Q: What is the target, and where does the binder sit?

A: It is a DUF6916 domain-containing protein from Chloroflexota. The binder, an antibody Fv, is modelled against a patch of strands and adjoining loops.

Q: The target sequence is MLDKMTKDSFEPYVNQIFNLDLDGQGLVPLQLTSVVSHPAYSGYQRAAPEGATLRQEGFTLTFRGPTRPALPQRMYNLAHESIGKLDMIFLVPVGEDGHGRIYEAVFN

The starting design is VH: QVQLLQSGAELVRPGSSVKISCKASGYTFTDHYMHWVKQRPGQGLEWIGQIDPKKGKTHYNGNFRDKATLTADKSSSTAYMHLSSLTSEDSAVYFCARFLSLLNALDYWGQGTLVTVSA VL: DIQMTQSPASLSVSVGETVTITCRASENIILMLIWYQQKQGKSPQLLVYAASKLADGVPSRFSGSGSGTQYSLKINSLQSEDFGSYYCQHYEYMLLTFGAGTKLEIK

This is the structural model for those sequences.
Amino acid sequence: MLDKMTKDSFEPYVNQIFNLDLDGQGLVPLQLTSVVSHPAYSGYQRAAPEGATLRQEGFTLTFRGPTRPALPQRMYNLAHESIGKLDMIFLVPVGEDGHGRIYEAVFN
Amino acid sequence: QVQLLQSGAELVRPGSSVKISCKASGYTFTDHYMHWVKQRPGQGLEWIGQIDPKKGKTHYNGNFRDKATLTADKSSSTAYMHLSSLTSEDSAVYFCARFLSLLNALDYWGQGTLVTVSA
Amino acid sequence: DIQMTQSPASLSVSVGETVTITCRASENIILMLIWYQQKQGKSPQLLVYAASKLADGVPSRFSGSGSGTQYSLKINSLQSEDFGSYYCQHYEYMLLTFGAGTKLEIK
Repeated sequence: MLDKMTKDSFEPYVNQIFNLDLDGQGLVPLQLTSVVSHPAYSGYQRAAPEGATLRQEGFTLTFRGPTRPALPQRMYNLAHESIGKLDMIFLVPVGEDGHGRIYEAVFN
Repeated sequence: QVQLLQSGAELVRPGSSVKISCKASGYTFTDHYMHWVKQRPGQGLEWIGQIDPKKGKTHYNGNFRDKATLTADKSSSTAYMHLSSLTSEDSAVYFCARFLSLLNALDYWGQGTLVTVSA
Repeated sequence: DIQMTQSPASLSVSVGETVTITCRASENIILMLIWYQQKQGKSPQLLVYAASKLADGVPSRFSGSGSGTQYSLKINSLQSEDFGSYYCQHYEYMLLTFGAGTKLEIK
């Protein structure tokens, strides 16, 4: 299910809240701030058979969360009102500014 | 029907202590954190702290760390707040309130317990 | 810690008027804002959670809005039972902060 999602699956929901369930201790809101496509990194440079040109682009979701808690890098379960459950999302903290903590989830 | 029933009013002397109870019914007591809130006469709400009634873990507002001690008794579905070294600044109504994690909010409140500290 | 600045401190209004109460956070709180109503001599009651979602049984004349650092509670066509005090509250993972409150009085 998650492996079938694309940039278009998320783009309508930019600026909307994705709730992270922190093991029953309350919901941590993560605001989706951007969805950006990129080449899917297979890590190979030139030995690809032609017919295997990558048909699937990767994409990155960027979220803004509250200053507390600081979420460590790990898998989390998220949910969105329209999309539903988004289990096993790998979040990577990538920064913080005066407006919150920034996280990325990369889909390859 | 969720209900939080608090113990009755207390009239106490400065330097003493008081223990307020909050008996929960209508839900599984250990599934929800319990919070405590202070309201001085004619003033706003001030958060005191919280307790996980399942594990007994607490977290306090720094202003209350040396004033309040929160406990819970799973067998009686009752949360307690002990206030120590009372002064006139502790005269207030004290509320217990249930935390509903799905809303990130205090959805049910006790009726309040008036504590009056008088010389 | 995040400070919540609630205004006005009090407001004298008549039944049927529309009222707006504001709450400003010192930092972006990402819709983690709750509103409570406290009628005279009673316990607070949950009105709004997640900045804009009405708690069960709350009349539709109440609405919450806002984002970032600026949030509002609006009461359309005020009723006599709406008089009392209103508090915003920020929840920050195991930490609750209340605004100072707004007392809504009959004119």

How do they meet?

A: Every structure and binding outcome here is a computed prediction, not a measurement. H: and L: mark the binder's heavy and light chains, each numbered sequentially; target residues have no prefix.

L:I30 rests on P29 and R64 to P66, and L:Y93 on L22, Q25 and P69. H:N104 and L:Y91 hydrogen-bond to the backbone of L27 and Q25, respectively. Salt bridges join L:D1 and L:E92 to R68, and L:K53 to E81.

Q: What happens to binding with H:Y33W and L:E92I?

A: Predicted binding increases. In CDR-L3, L:I92 trades the R68 salt bridge for nonpolar contact with V28 and P69. In CDR-H1, the larger H:W33 lies against Q25, which tyrosine only grazed. Either mutation could be responsible, and this mutant becomes the current lead.

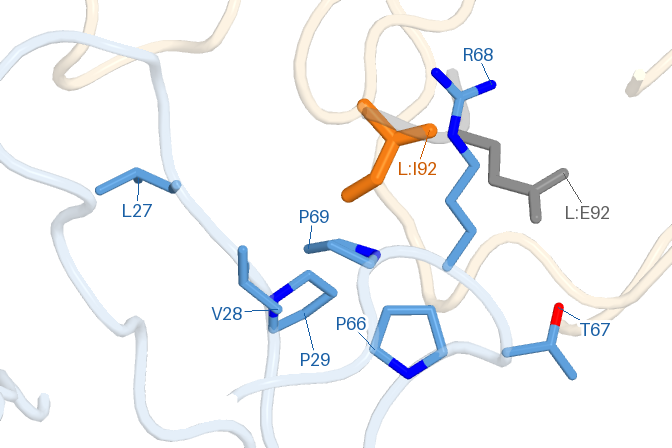
L:E92I is shown near V28, R68 and P69, with the old side chain gray, the new one orange and target residues blue. Here and below, any dashes link polar atoms that lie close in one sampled model; the text goes by what most predictions agree on, which may be fewer bonds.

Q: Is H:F99A with L:I30F a gain or a loss?

A: Seemingly a large loss. In the current lead, H:F99 of CDR-H3 covers G26, and L:I30 of CDR-L1 touches I17, P29, G65 and P66. The mutant cannot be placed reliably on the target, so contacts cannot tell us which mutation is at fault.

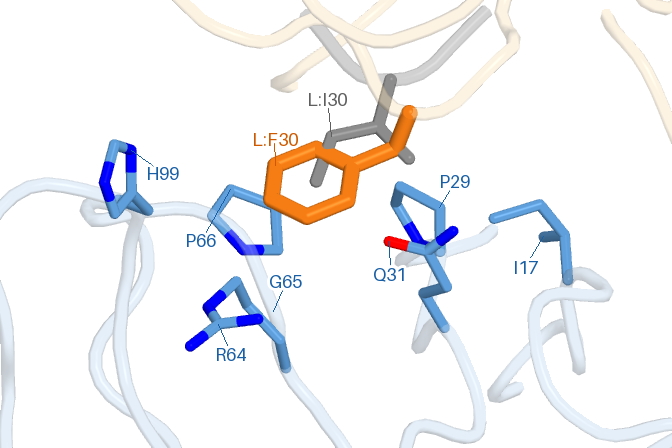
L:I30F is shown with I17, P29, Q31 and R64 to P66.

Q: Does L:Y93F make the binder stickier?

A: No, it is predicted to be less sticky. Without its hydroxyl, the ring still meets L22 and P69 and adds Q25, but the backbone hydrogen bond with R68 disappears. Neighboring L:I92 also leaves V28 and P69, suggesting that the loop sits less well in this mutant.

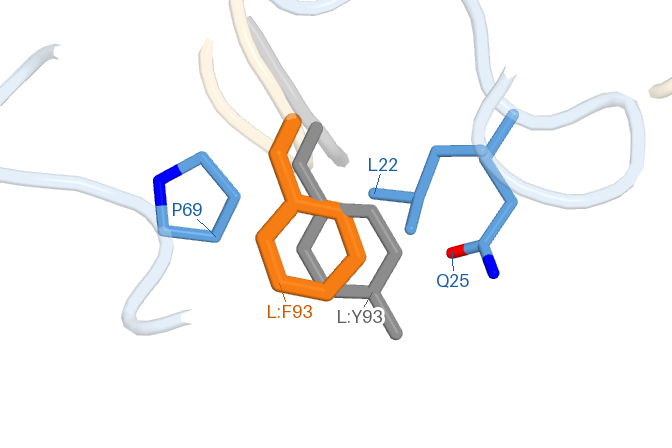
L:Y93F is shown beside L22, Q25 and P69.

Q: What does H:L103I do to binding?

A: Computed binding stays about level. Neither isomer makes lasting contact with the target from this CDR-H3 position, which probably explains it. The current lead keeps leucine.

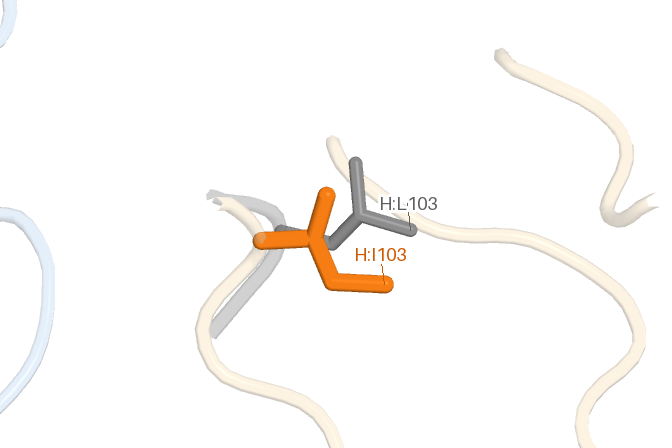
H:L103I is shown with no target residue near enough to draw.

Q: Would you call L:Y91W a gain or a loss?

A: A predicted loss. Tryptophan lies against Q25 and G26 but lacks the tyrosine's hydrogen bond to the Q25 backbone. L:I92 loses V28 and P69, and H:S101 loses G24. The bulkier ring may disturb the fit more than new polar contacts from L:E27 and L:N28 can repay.

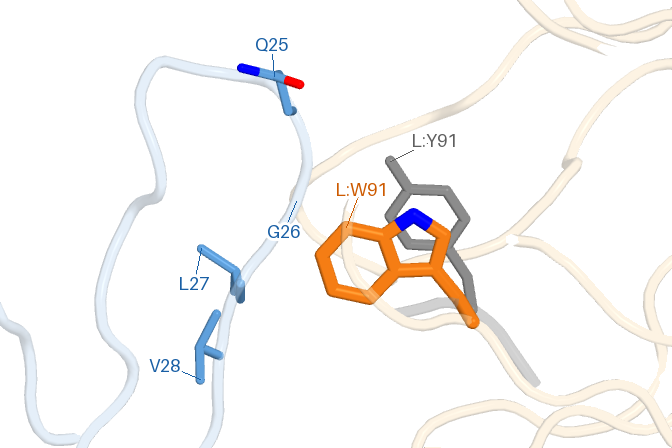
L:Y91W is shown along Q25 to V28.

Q: Do H:L102R and L:I30T make it stickier?

A: No, less sticky in the model. H:R102 only brushes L27, as leucine did. The smaller, polar L:T30 keeps P29 and P66 but gives up I17 and G65, while CDR-L3 loses contacts at L:I92 and L:Y93. Reduced nonpolar coverage is a plausible cause, though neither mutation is isolated.

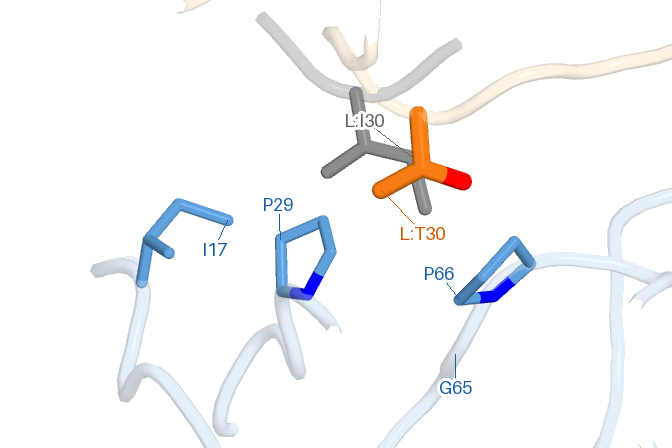
L:I30T is shown with I17, P29, G65 and P66.

Q: Suppose L:E27Q and L:M94Q go in together. What happens?

A: Predicted binding stays roughly put. L:Q27 loses the glutamate's hydrogen bond to T67. L:Q94 skims Q25 and R68, where methionine skimmed only R68. Both effects may be small, or they may cancel. The pair is not carried forward.

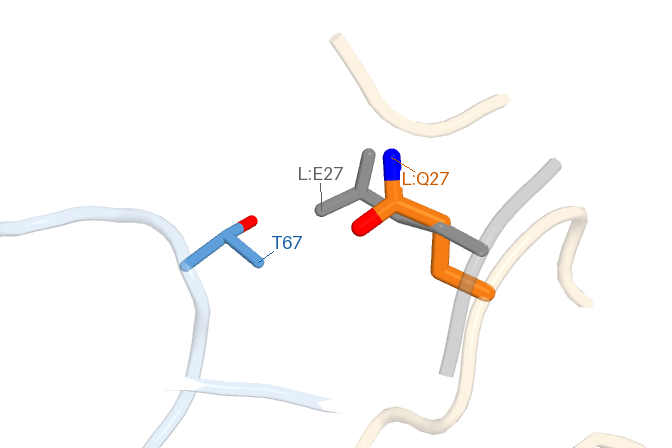
L:E27Q is shown next to T67.

Q: Is combining L:I30F and L:Y93F a gain or a loss?

A: A large predicted gain, and this becomes the current lead. L:F30 keeps the isoleucine's contacts and extends to Q31 and R64. L:F93 holds L22, P69 and the backbone hydrogen bond with R68. L:L31 picks up I17, although H:W33 leaves Q25.

Since L:Y93F alone fares worse, L:I30F makes the difference between those two mutants, probably because its broad ring covers more of the patch. Whether L:F93 helps alongside it remains unknown.

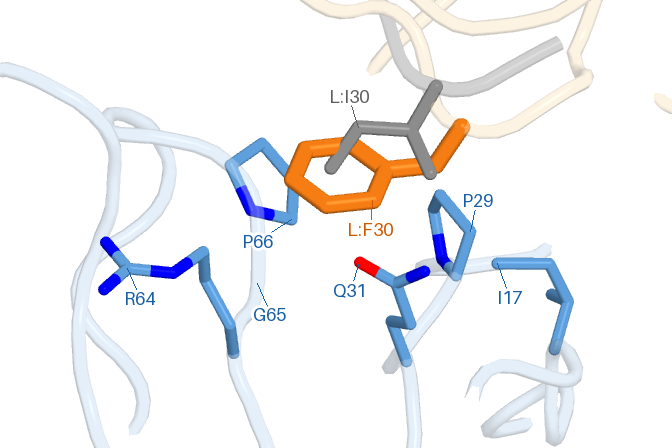
L:I30F is shown among I17, P29, Q31 and R64 to P66.

Q: Is the binder stickier with H:N104K and L:Y91R?

A: No, it is expected to be far less sticky. Both original residues hydrogen-bond to the target backbone, and H:N104 also nestles against G26 and L27. Long, positive side chains may fit poorly there, but no dependable pose emerges to support that idea.

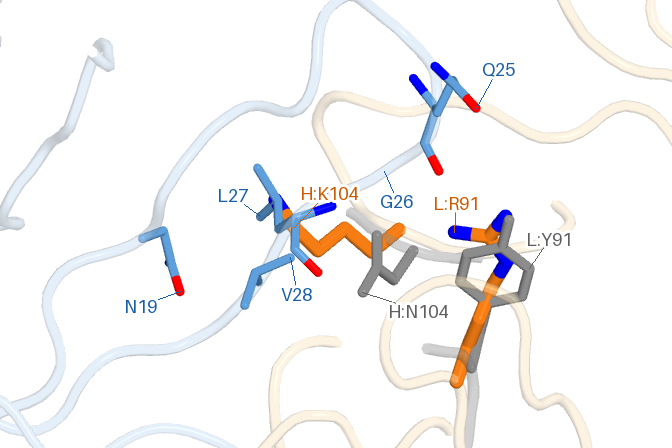
H:N104K and L:Y91R are overlaid on the earlier pose, near N19 and Q25 to V28.

Q: How does binding respond to H:F99I with L:F30H?

A: It drops sharply in the prediction. H:I99 loses the G26 contact, and L:H30 retains only I17 and P29. Histidine is aromatic but smaller and more polar than phenylalanine, so it may cover this surface poorly. Either mutation could contribute.

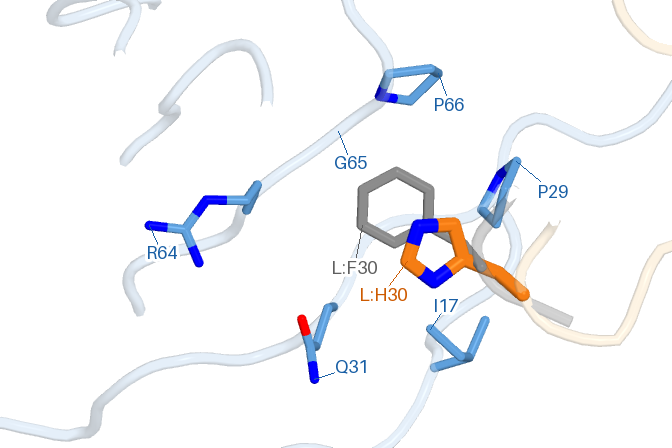
L:F30H is shown facing I17, P29, Q31 and R64 to P66.

Q: And H:F99I alone, gain or loss?

A: A large computed loss, even with L:F30 in place. Glycine has no side chain, so G26 offers bare backbone for a flat ring to lie on, which branched isoleucine apparently cannot match. Nearby contacts go too: H:S101 with G24, H:N104 with G26, and the L:Y91 hydrogen bond to Q25.

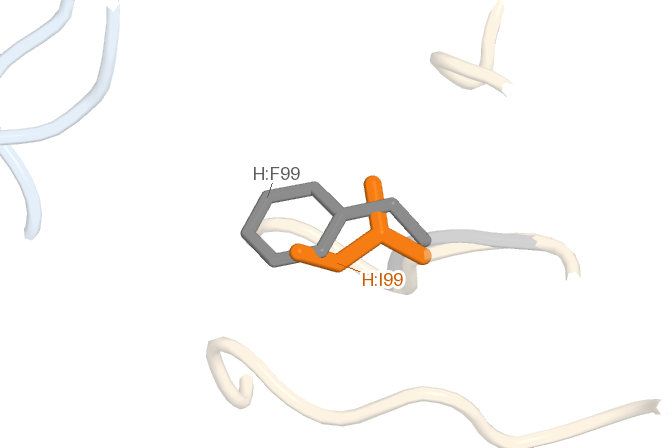
H:F99I is shown with the old binder overlaid on the new pose and no target residue near enough to draw.

Q: Does L:M94Q by itself make it stickier?

A: Yes, it is predicted to be stickier, and it joins the current lead. This CDR-L3 glutamine makes only glancing contact with Q25 and R68, but H:W33 settles back onto Q25. The benefit may therefore be indirect. The earlier level result includes L:E27Q and comes from a different lead, either of which could mask it.

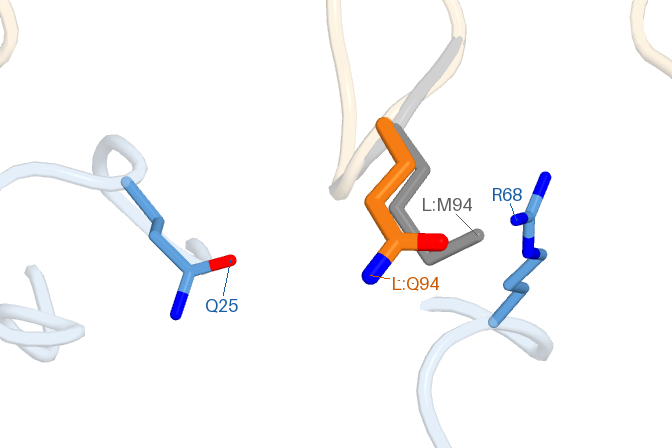
L:M94Q is shown near Q25 and R68.

Q: What happens with H:F99L and L:F30A?

A: Modelled binding decreases greatly. H:L99 leaves G26 and merely grazes G24 and Q25, while the methyl of L:A30 reaches only I17 and P29. Hydrogen bonds with T67 and R68 also vanish. Removing both rings probably leaves too little surface in contact, though their shares cannot be separated.

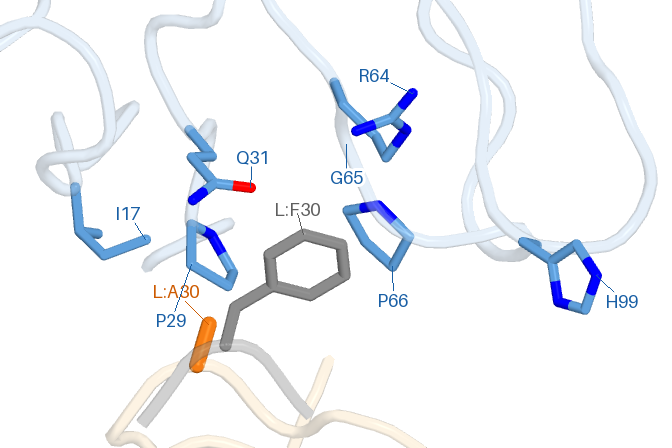
L:F30A is shown with I17, P29, Q31 and R64 to P66.

Q: Does H:S101N with H:N104Y come out as a gain or a loss?

A: A large predicted loss, with the binder shifting on the target. H:N101 touches L27 where serine touched G24. H:Y104 replaces the L27 backbone hydrogen bond with bonds to N19 and the V28 backbone. H:F99 slides from G26 to L27, and H:W33 leaves Q25. The new contacts apparently do not make up for the displaced ones.

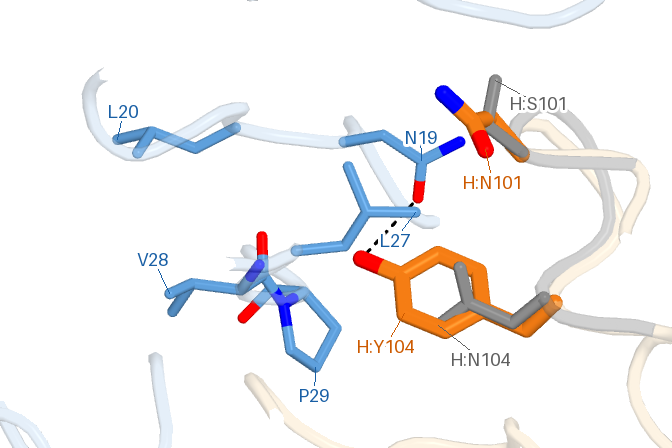
H:N104Y and H:S101N are shown near N19 and L27 to P29, with the old binder overlaid on the new pose.

Q: Would L:K53E make the binder stickier?

A: No, far less sticky by prediction. The CDR-L2 lysine forms a salt bridge with E81, whereas glutamate finds no stable partner, and L:L31 also loses I17. The likely cause is the exchange of an attraction for two like charges.

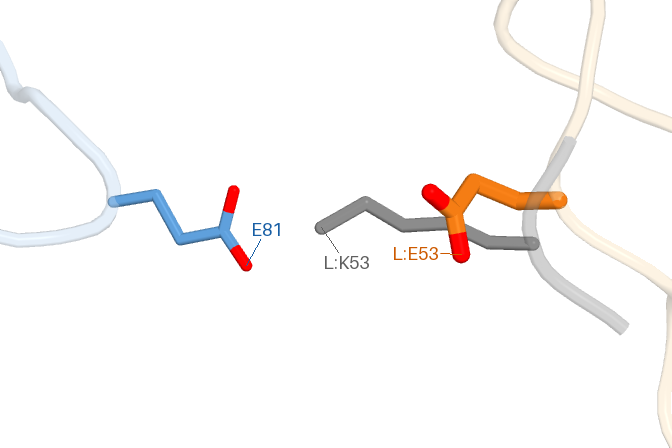
L:K53E is shown opposite E81.

Q: What becomes of binding with H:F99H?

A: Predicted binding falls steeply. Histidine hardly reaches G26, and the contacts of H:S101 with G24, L:E27 with T67 and L:M32 with L27 are lost. A flat ring alone seems insufficient; phenylalanine's size and nonpolar face probably matter too.

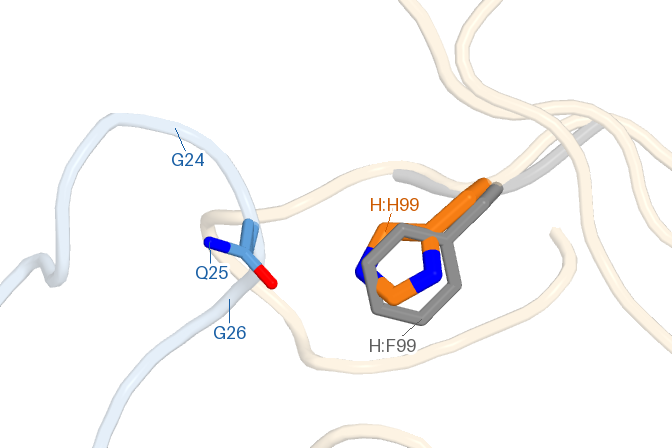
H:F99H is shown beside G24, Q25 and G26.

Q: Which design comes out best overall?

A: The one carrying H:Y33W, L:I30F, L:E92I, L:Y93F and L:M94Q. It is predicted to bind far better than the start, and its interface is modelled with confidence.

Its sequence is VH: QVQLLQSGAELVRPGSSVKISCKASGYTFTDHWMHWVKQRPGQGLEWIGQIDPKKGKTHYNGNFRDKATLTADKSSSTAYMHLSSLTSEDSAVYFCARFLSLLNALDYWGQGTLVTVSA VL: DIQMTQSPASLSVSVGETVTITCRASENIFLMLIWYQQKQGKSPQLLVYAASKLADGVPSRFSGSGSGTQYSLKINSLQSEDFGSYYCQHYIFQLLTFGAGTKLEIK

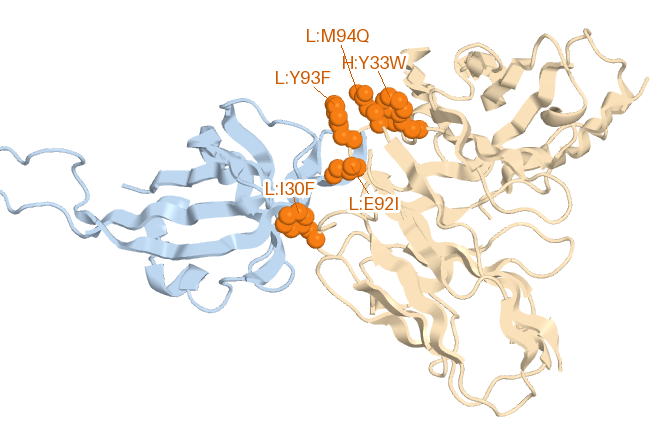
The whole final complex is shown with the target pale blue, the binder pale orange and the side chains changed from the start as orange spheres.

Q: What does this target want from a binder?

A: The predictions favor two phenylalanines: L:F30 spread over I17, P29, Q31 and R64 to P66, and H:F99 against G26. They also favor hydrogen bonds to the target backbone from H:N104 and L:Y91, and a positive charge at L:K53 facing E81.

Around these, the best design places nonpolar L:I92 on V28, P66 and P69, L:F93 on L22 and P69, and H:W33 on Q25, though none has a benefit shown in isolation. Polar L:Q94 helps at the edge in this setting.

The changes to avoid, by these predictions, are smaller or more polar replacements for H:F99, tryptophan in place of L:Y91 and a negative charge opposite E81. Shrinking L:F30 or enlarging H:N104 also looks unfavorable, although that evidence comes only from paired mutations.